Mutating a helical minibinder against NrdR

The target was the bacterial transcriptional repressor NrdR: MVVTTRCGVMKCPFCANDETSVLESRVSEDGQSLRRRRECDKCQKRFTTFERVEGPTIFVIKRDGSRQPFDRRKIISGTVKSFDKRPVSVEAITQLADDVEREVRRKEVSEITSRAIGKMVLKRLKAIDKVTWLRFASVYFELNDINEFEKLIDKLSS

The starting binder had 64 residues: SLRDEAQRILRGMLESVREAYEAEFEGDDDDKDDKDKDKKFSKAADKWNAGLEEIIRLLKEIRS

In silico complex, binder last:
């Protein structure tokens, strides 16, 4: 069996040469993306690319009623900022975003509220970092009552 | 009272982070002021963390 691969599907990010070769491919742990290690045929530098299924457009309904296309990059960006100075790996953050996107797509809807997405994020934060979870929860639930906030703190301590 | 003080601190904590967190889930696309936004977010998180430490201290004192 002879396997030939010619995957010159994008320009080298270093020299813009059109021809690159795939050195290896791996399916991510969640099975939703294909990771490829590539080498430029001209400059010999190596880089990594990802392939993901492009699903139907889903619209996020904001609090003010406006609509924006769902964008996993916004989840990643918001999550990175939510973990400001917390010792959390980029891999954990990326996995969170993948899990949320998978959950959104499993609902098979054309629209979803930003609040529903926030709940999906919040559900997963507790296992990653309790302080970040508490901060996010306090905003998400609009906890203005110290008695209710105390209950959240107690949940973390038990 | 100590509980009234904790309540005031909580209100300040929520004000410090509300705008920053809502922008991440309600905001529009690219913002040309990303550095200012990041600094504002970091300051809000610092204030929230300091408030949490104080609330925990006050709650322990109330329970003692």
């Amino acid at each position: 069996m002879v396997v030939t691969t010619r995957c010159g599907v994008m320009k080298c990010p270093f020299c813009a040469n059109d021809e690159t070769s795939v050195l290896e491919s791996r399916v991510s742990e969640d099975g939703q993306s294909l990771r490829r290690r590539r080498e430029c045929d001209k400059c010999q530098k190596r880089f990594t690319t990802f392939e993901r299924v492009e699903g139907p457009t889903i619209f996020v309904i904001k609090r003010d009623g406006s609509r924006q296309p769902f964008d996993r990059r916004k989840i990643i960006s918001g999550t990175v900022k939510s973990f400001d100075k917390r010792p959390v790996s980029v891999e954990a953050i990326t996995q969170l975003a993948d899990d949320v996107e998978r959950e959104v797509r499993r609902k098979e809807v054309s629209e979803i509220t930003s609040r529903a997405i926030g709940k999906m994020v919040l559900k997963r934060l507790k296992a990653i970092d309790k302080v970040t979870w508490l901060r996010f929860a306090s905003v998400y639930f609009e906890l203005n009552d110290i008695n209710e906030f105390e209950k959240l703190i107690d949940k973390l301590s038990s | 009272s100590l509980r009234d003080e904790a309540q005031r601190i909580l209100r300040g904590m929520l004000e410090s982070v509300r705008e920053a967190y809502e922008a991440e889930f309600e905001g529009d696309d690219d913002d040309k002021d990303d550095k200012d936004k990041d600094k504002k977010f970091s300051k809000a998180a610092d204030k929230w963390n300091a408030g949490l430490e104080e609330i925990i201290r006050l709650l322990k004192e109330i329970r003692s």

The binder's two helices, joined by an acidic loop, lay across a largely helical site. The target offered a hydrophobic patch (Leu134, Val139, Ile146, Phe149, Ile153), basic side chains (Arg63, Lys81, Lys85, Arg135) and an acidic edge (Glu150, Asp154). Mutations below belong to the binder, and residues numbered above 64 belong to the target. All structures and effects came from comparing computer predictions, and none was measured.

In step 1, Leu14Pro + Glu22Gln + Trp48Glu + Arg63Asn was predicted to compromise affinity severely. No reliable bound structure emerged. Proline probably disrupted the first helix, where Leu14 had met Ser138 and Leu143, while glutamate put a charge where Trp48 had rested against Leu134 and Phe149.

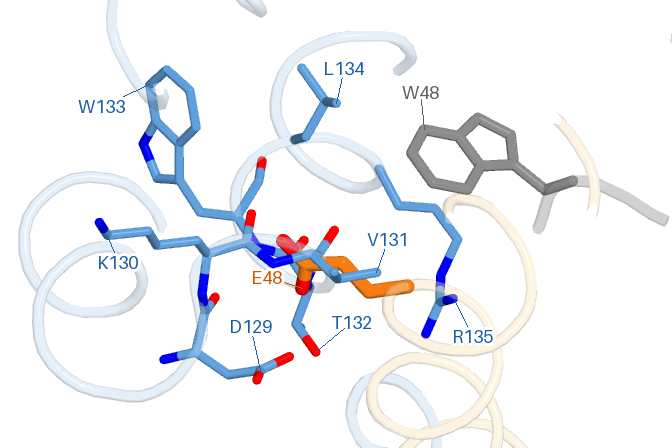
Trp48Glu, overlaid on the earlier pose near target Leu134 and Arg135, with the old side chain gray, the new one orange and the target blue. These views use one predicted model apiece and draw its polar contacts as dashes; some don't hold up in repeat predictions, and the text doesn't count them.

In step 2, the binder carrying Arg3Tyr + Phe25Tyr + Gly27Ile + Leu59Ala was predicted to fall far short of the running best. Its position on the target was uncertain. Tyrosine could not reproduce Arg3's salt bridge to Glu150, and branched isoleucine may have strained the loop, where Gly27's backbone had bonded to Gln68 and Lys74.

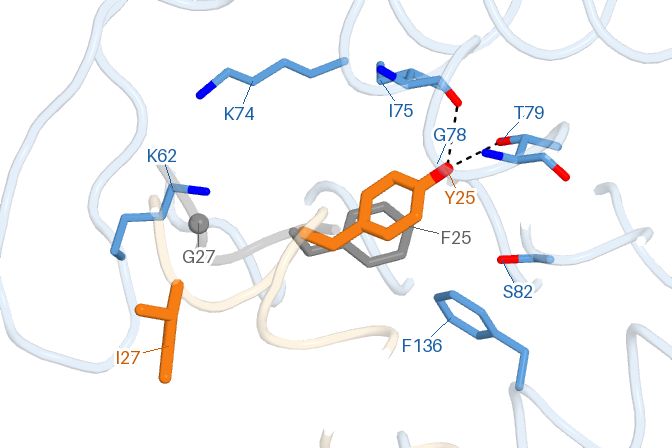
Phe25Tyr and Gly27Ile, with target Lys62, Lys74 and Phe136.

In step 3, modelled binding of Leu10Val + Glu22Arg + Phe25Tyr + Gly27Ser underperformed the running best. The shorter Val10 kept Ile146 and Phe149 but no longer reached Asn144 or Asp145. Reversing the charge at position 22 removed the salt bridge to the target's Arg63. Tyr25 left Phe136, and Ser27 lost the loop's hydrogen bonds, so the cost may have been spread out.

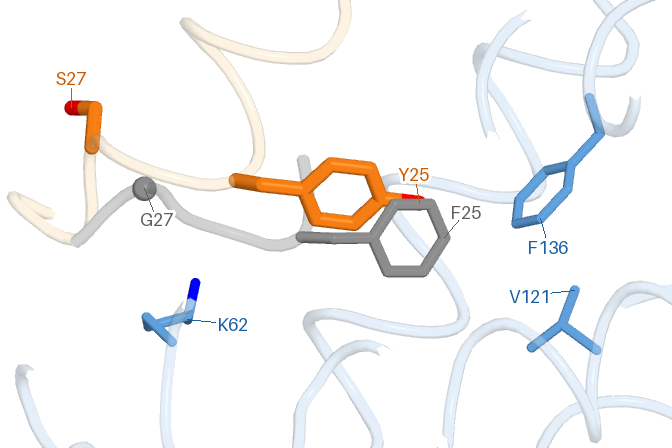
Phe25Tyr and Gly27Ser, with target Lys62, Val121 and Phe136.

In step 4, with Tyr21Lys + Glu24Ala + Ile56Asn + Leu59Asp, the binder's predicted hold was much weaker. The complex could not be modelled with confidence. Lys21 would have brought a positive charge toward Arg135, and Asp59 a negative one toward Glu150. Alanine also removed Glu24's salt bridge to Lys81.

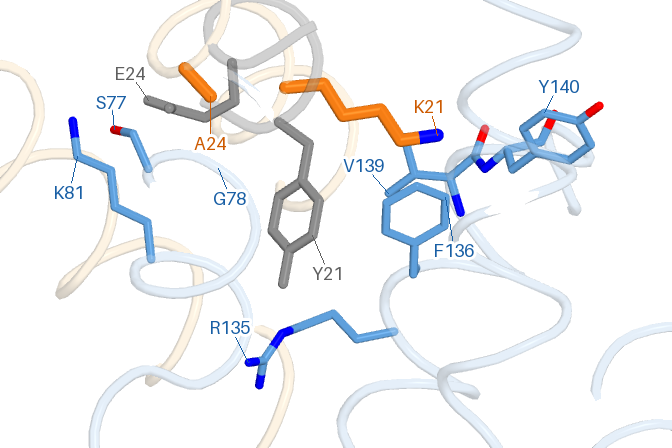
Tyr21Lys and Glu24Ala, overlaid on the earlier pose near target Lys81, Arg135 and Phe136.

In step 5, the expected effect of Asp28Gln + Phe41Glu + Trp48Gln + Leu52Trp on affinity was strongly detrimental. No dependable binding mode was found. Polar side chains replaced the rings of Phe41, against Lys81 and Ser82, and Trp48, on the hydrophobic patch. Tryptophan may also have overfilled Leu52's place among Leu134, Phe149 and Ile153.

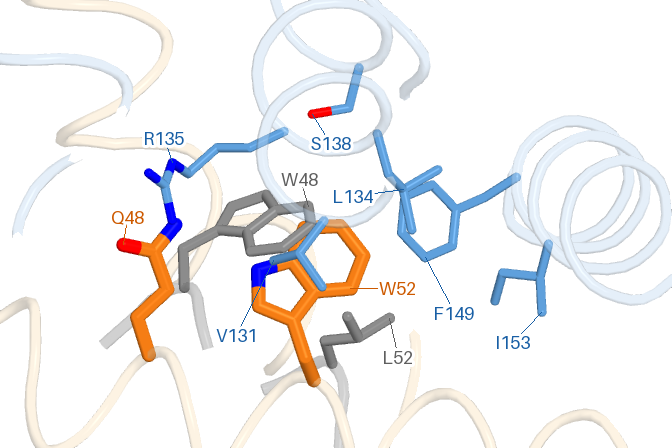
Leu52Trp and Trp48Gln, overlaid on the earlier pose near target Leu134, Phe149 and Ile153.

In step 6, Leu10Phe + Val17Met + Tyr21Gln + Glu26Gln spared predicted affinity. The larger Phe10 kept leucine's partners and added Ser138 and Leu143, while Met17 traded Val139 for Arg135. However, Gln21 gave up Arg135 and Phe136, and Gln26 lost the hydrogen bonds to target Arg63 and Ser114. Gains and losses perhaps cancelled, and the starting design remained the running best.

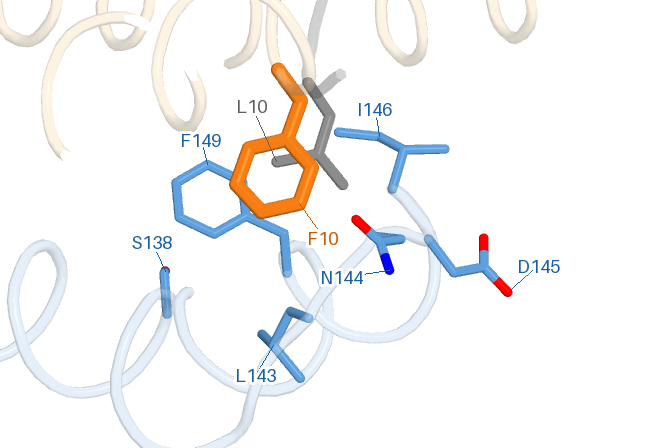
Leu10Phe, with target Ser138, Leu143, Ile146 and Phe149.

In step 7, the binder carrying Phe25Tyr + Glu26Asn + Ala45Leu + Asn49Asp roughly matched the running best in computed binding. On the second helix, Asp49 turned a hydrogen bond with Arg135 into a salt bridge, and Leu45 reached Ser82 and Arg135. These gains may have offset the hydrogen bonds lost at positions 25 and 26. The mutations were not kept.

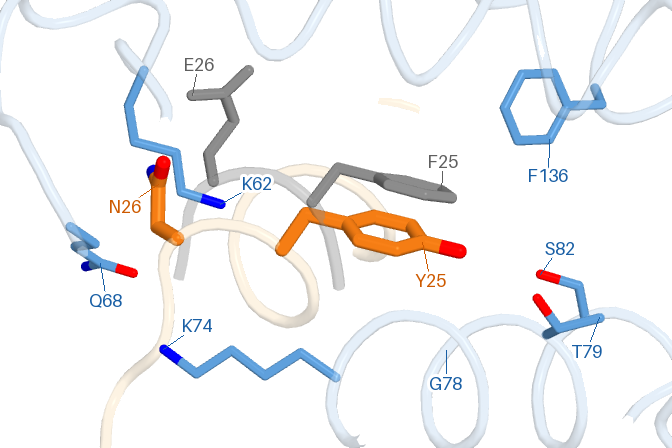
Phe25Tyr and Glu26Asn, with target Lys62, Gln68 and Gly78.

In step 8, predicted binding of Gly27Ala + Asp38Thr + Trp48Phe + Leu59Phe outperformed the running best. Phe48 lost tryptophan's hydrogen bond to Ser138 but stayed against Leu134, Arg135 and Phe149 and added Val131. Phe59 reached beyond Glu150 to Ile146 and Ile153. The binder's unchanged Arg18 also formed hydrogen bonds to Asn144 and the Leu143 backbone. Better hydrophobic packing plausibly outweighed the loop bonds lost with Gly27 and the Lys81 salt bridge lost with Asp38, although no mutation was tested alone. This variant became the running best.

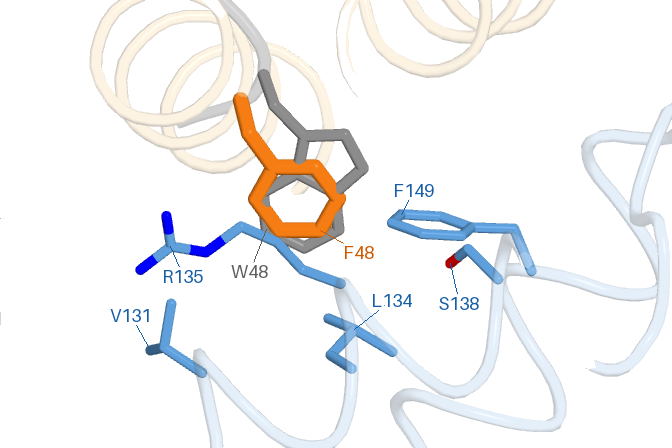
Trp48Phe, with target Val131, Leu134, Arg135, Ser138 and Phe149.

In step 9, with Ala6Leu + Glu22Gln + Ser42Val + Ile55Phe, the expected hold on the target was far weaker. The binder had no trustworthy placement. Ala6 and Ile55 had both touched Ile146, so enlarging them together may have crowded it. Neutral Gln22 also could not keep the salt bridge to target Arg63.

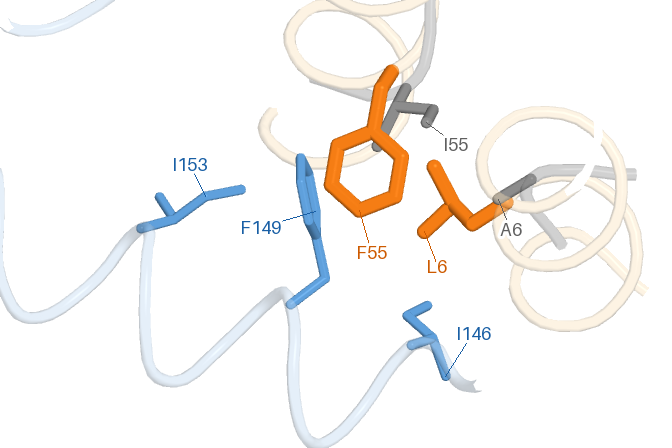
Ile55Phe and Ala6Leu, with target Ile146, Phe149 and Ile153.

In step 10, the computed effect of Asp28Gln + Asp46Tyr + Ile55Phe + Arg63Lys on affinity was highly detrimental. Tyr46 lost aspartate's salt bridge to Lys85, and the binder's Lys63 paired with Glu150 but, unlike arginine, missed Asp154. Phe55 gained Ile153 while Phe59 lost Ile146, suggesting that the neighboring rings competed for room.

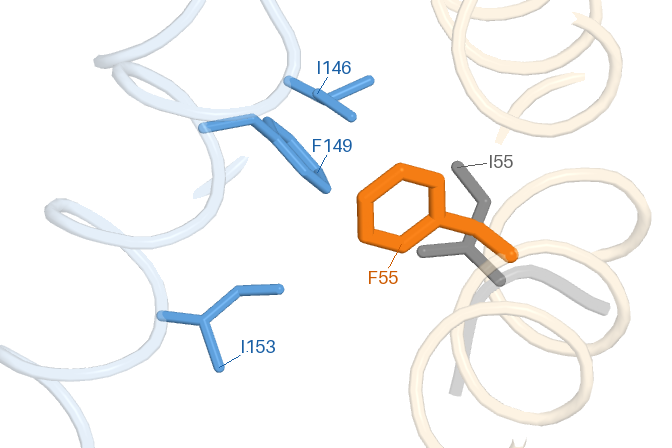
Ile55Phe, with target Ile146, Phe149 and Ile153.

In step 11, Ala6Val + Gln7Met + Asp29Pro + Phe41Arg was predicted to compromise affinity badly. The modelled complex was unreliable. Methionine could not make Gln7's hydrogen bonds to the backbone of Asn144 and Ile146, nor proline Asp29's salt bridge to Lys74. Arg41 would have set a positive charge beside Lys81.

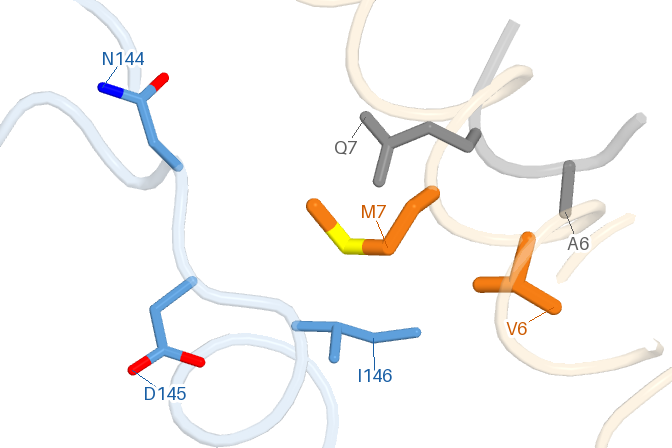
Gln7Met and Ala6Val, with target Asn144, Asp145 and Ile146.

In step 12, the binder carrying Leu14Met + Val17Leu + Ala45Ser + Asn49Asp was predicted to outperform the running best. Met14 kept Ser138 and exchanged Leu143 for Val139, while the longer Leu17 spanned Val139 and Arg135. From the second helix, Ser45 made a hydrogen bond to Arg135 and Asp49 a salt bridge. Surrounding this arginine with both nonpolar and polar partners probably helped, despite the binder's Asp46 now lying near the like-charged Asp84. All four mutations were carried forward.

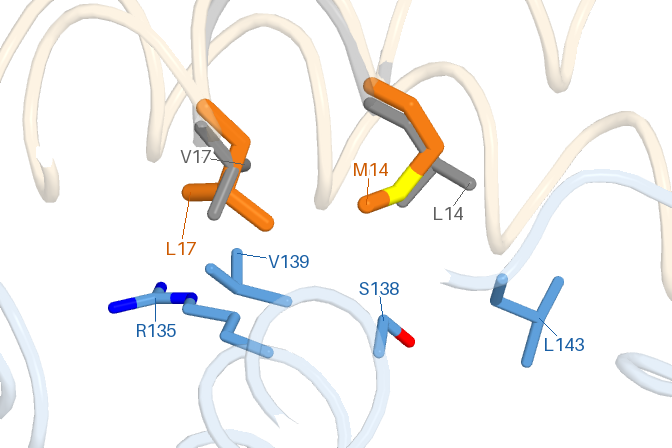
Leu14Met and Val17Leu, with target Arg135, Ser138, Val139 and Leu143.

In step 13, modelled binding of Tyr21Pro + Ala27Ser + Thr38Asp + Phe59Tyr fell far below the running best. The binder shifted on the target. Pro21 lost tyrosine's contacts with Phe136 and Val139 and probably distorted the helix, while Tyr59 hydrogen-bonded to Glu150 but left Ile146. New bonds from Ser27 to target Lys62, Lys74 and Ser77, and from Asp38 to Lys81, did not compensate.

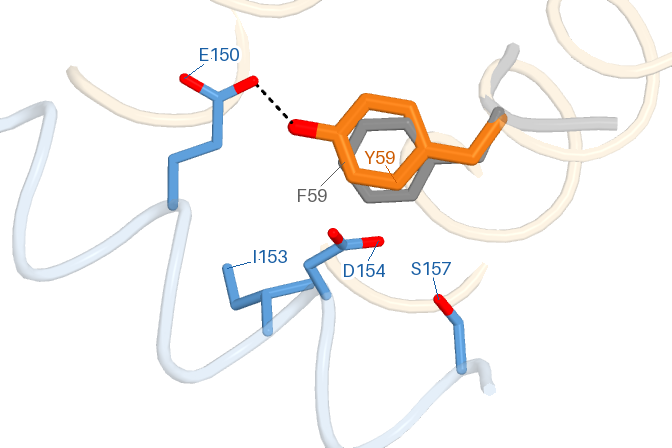
Phe59Tyr, with the earlier binder overlaid on the new pose near target Glu150, Ile153 and Asp154.

In step 14, with Glu24Asp + Asp30Asn + Lys37Ile + Phe59Tyr, the predicted hold was weaker. Asp24 kept the salt bridge to Lys81 but was apparently too short to reach Gly78. Nearby, Glu22 and Glu26 lost their bonds to target Arg63, and Tyr59 again missed Ile146. Ile37 touched Lys81 as lysine had, and position 30 stayed out of steady contact.

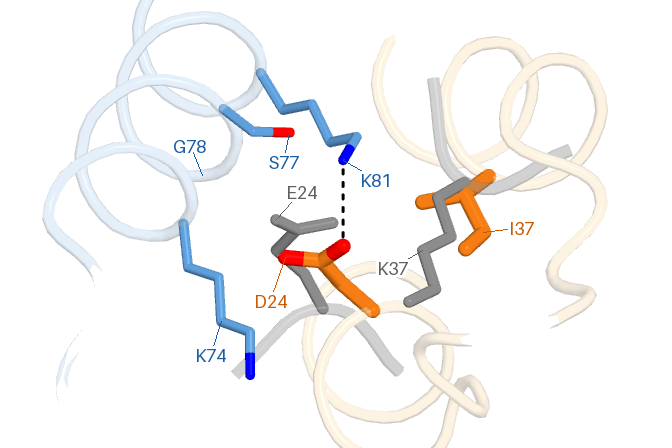
Glu24Asp and Lys37Ile, with target Lys74, Ser77, Gly78 and Lys81.

In step 15, the expected effect of Leu10Glu + Asp34Glu + Ser42Gly + Leu52Met on affinity was detrimental. Glu10 lost contact with Asp145 and placed a charge against Ile146 and Phe149, a likely penalty. Gly42 removed a hydrogen bond to Lys85 and may have loosened the helix. Glu34 and Met52 kept their predecessors' partners.

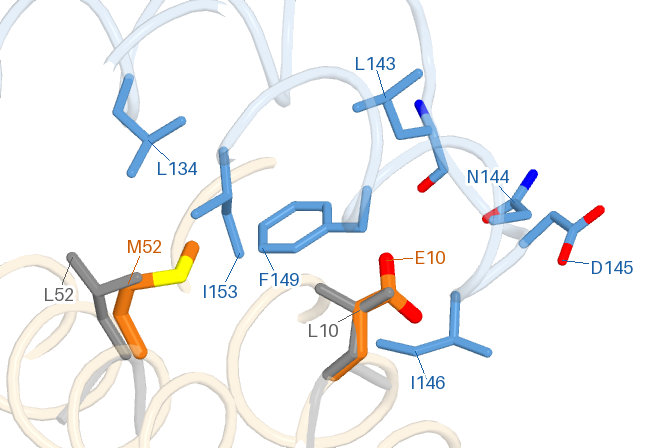
Leu10Glu and Leu52Met, with target Leu134, Ile146, Phe149 and Ile153.

In step 16, Thr38Val + Ser45Glu + Phe48Gly + Phe59Asn sharply compromised computed affinity. No convincing complex formed. Removing both rings presumably uncovered much of the hydrophobic patch, and Glu45 would have brought a negative charge toward Asp84.

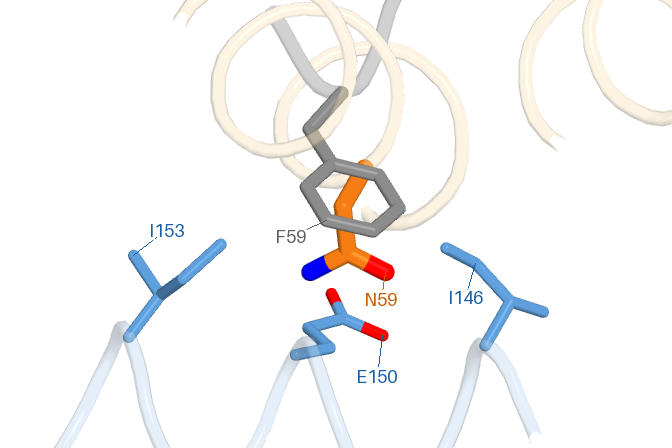
Phe59Asn, overlaid on the earlier pose near target Ile146, Glu150 and Ile153.

In step 17, the binder carrying Ala6Gly + Lys37Arg + Phe41Tyr + Phe59Tyr was predicted to underperform the running best by a wide margin. Gly6 only grazed Ile146, and Tyr59 lost that residue while gaining a hydrogen bond to Asp154. Arg37 brought its charge close to Lys81, and Tyr41 no longer touched Ser82. These modest changes may have added up, although the contacts did not fully explain so large a drop.

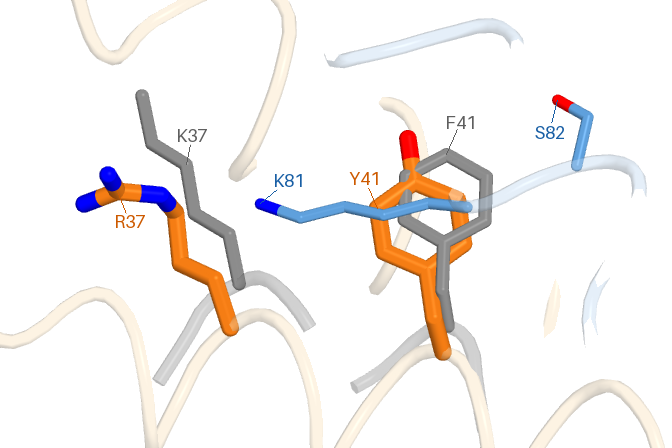
Phe41Tyr and Lys37Arg, with target Lys81 and Ser82.

The overall best design combined the mutations of steps 8 and 12. Its interface was modelled with confidence, and its predicted binding far exceeded that of the start: SLRDEAQRILRGMMESLREAYEAEFEADDDDKDDKDKTKKFSKASDKFDAGLEEIIRLFKEIRS

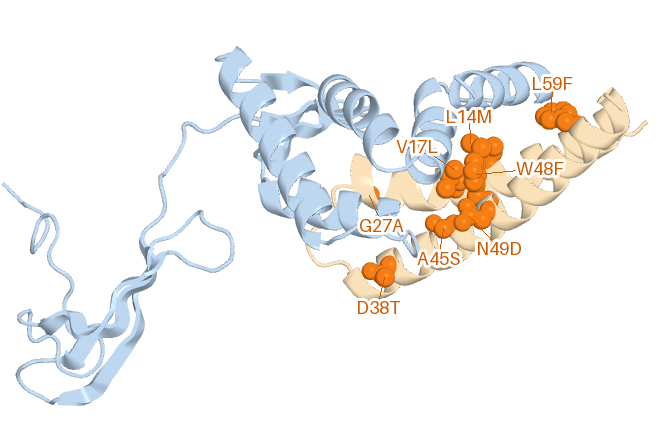
The final complex, with the target pale blue, the binder pale orange and the side chains that differ from the start as orange spheres.

Because mutations always came in groups, the preferences at single positions are inferences. The predictions favored a continuous nonpolar face over the target's hydrophobic patch, built from binder Leu10, Met13, Phe48, Leu52, Ile55 and Phe59, with Met14, Leu17 and Tyr21 around Val139. Size appeared to matter. Position 10 accommodated phenylalanine, but every variant that replaced the small Ala6, enlarged Ile55 or put tyrosine at 59 fared worse.

Around that face, the predictions favored complementary polar groups: Ser45 and Asp49 for Arg135, Glu24 for Lys81, Asp46 for Lys85, and Glu22 for the target's Arg63. Binder Arg3 and Arg63 served the acidic edge, Gln7 and Arg18 bonded to the loop around Asn144, and Phe41 lay against Lys81 and Ser82. The hydrogen bonds of Gly27 and the salt bridge of Asp38 appeared dispensable. The predictions argued against helical prolines, charged or polar replacements on the hydrophobic patch, and added positive charge near Lys81 or Arg135.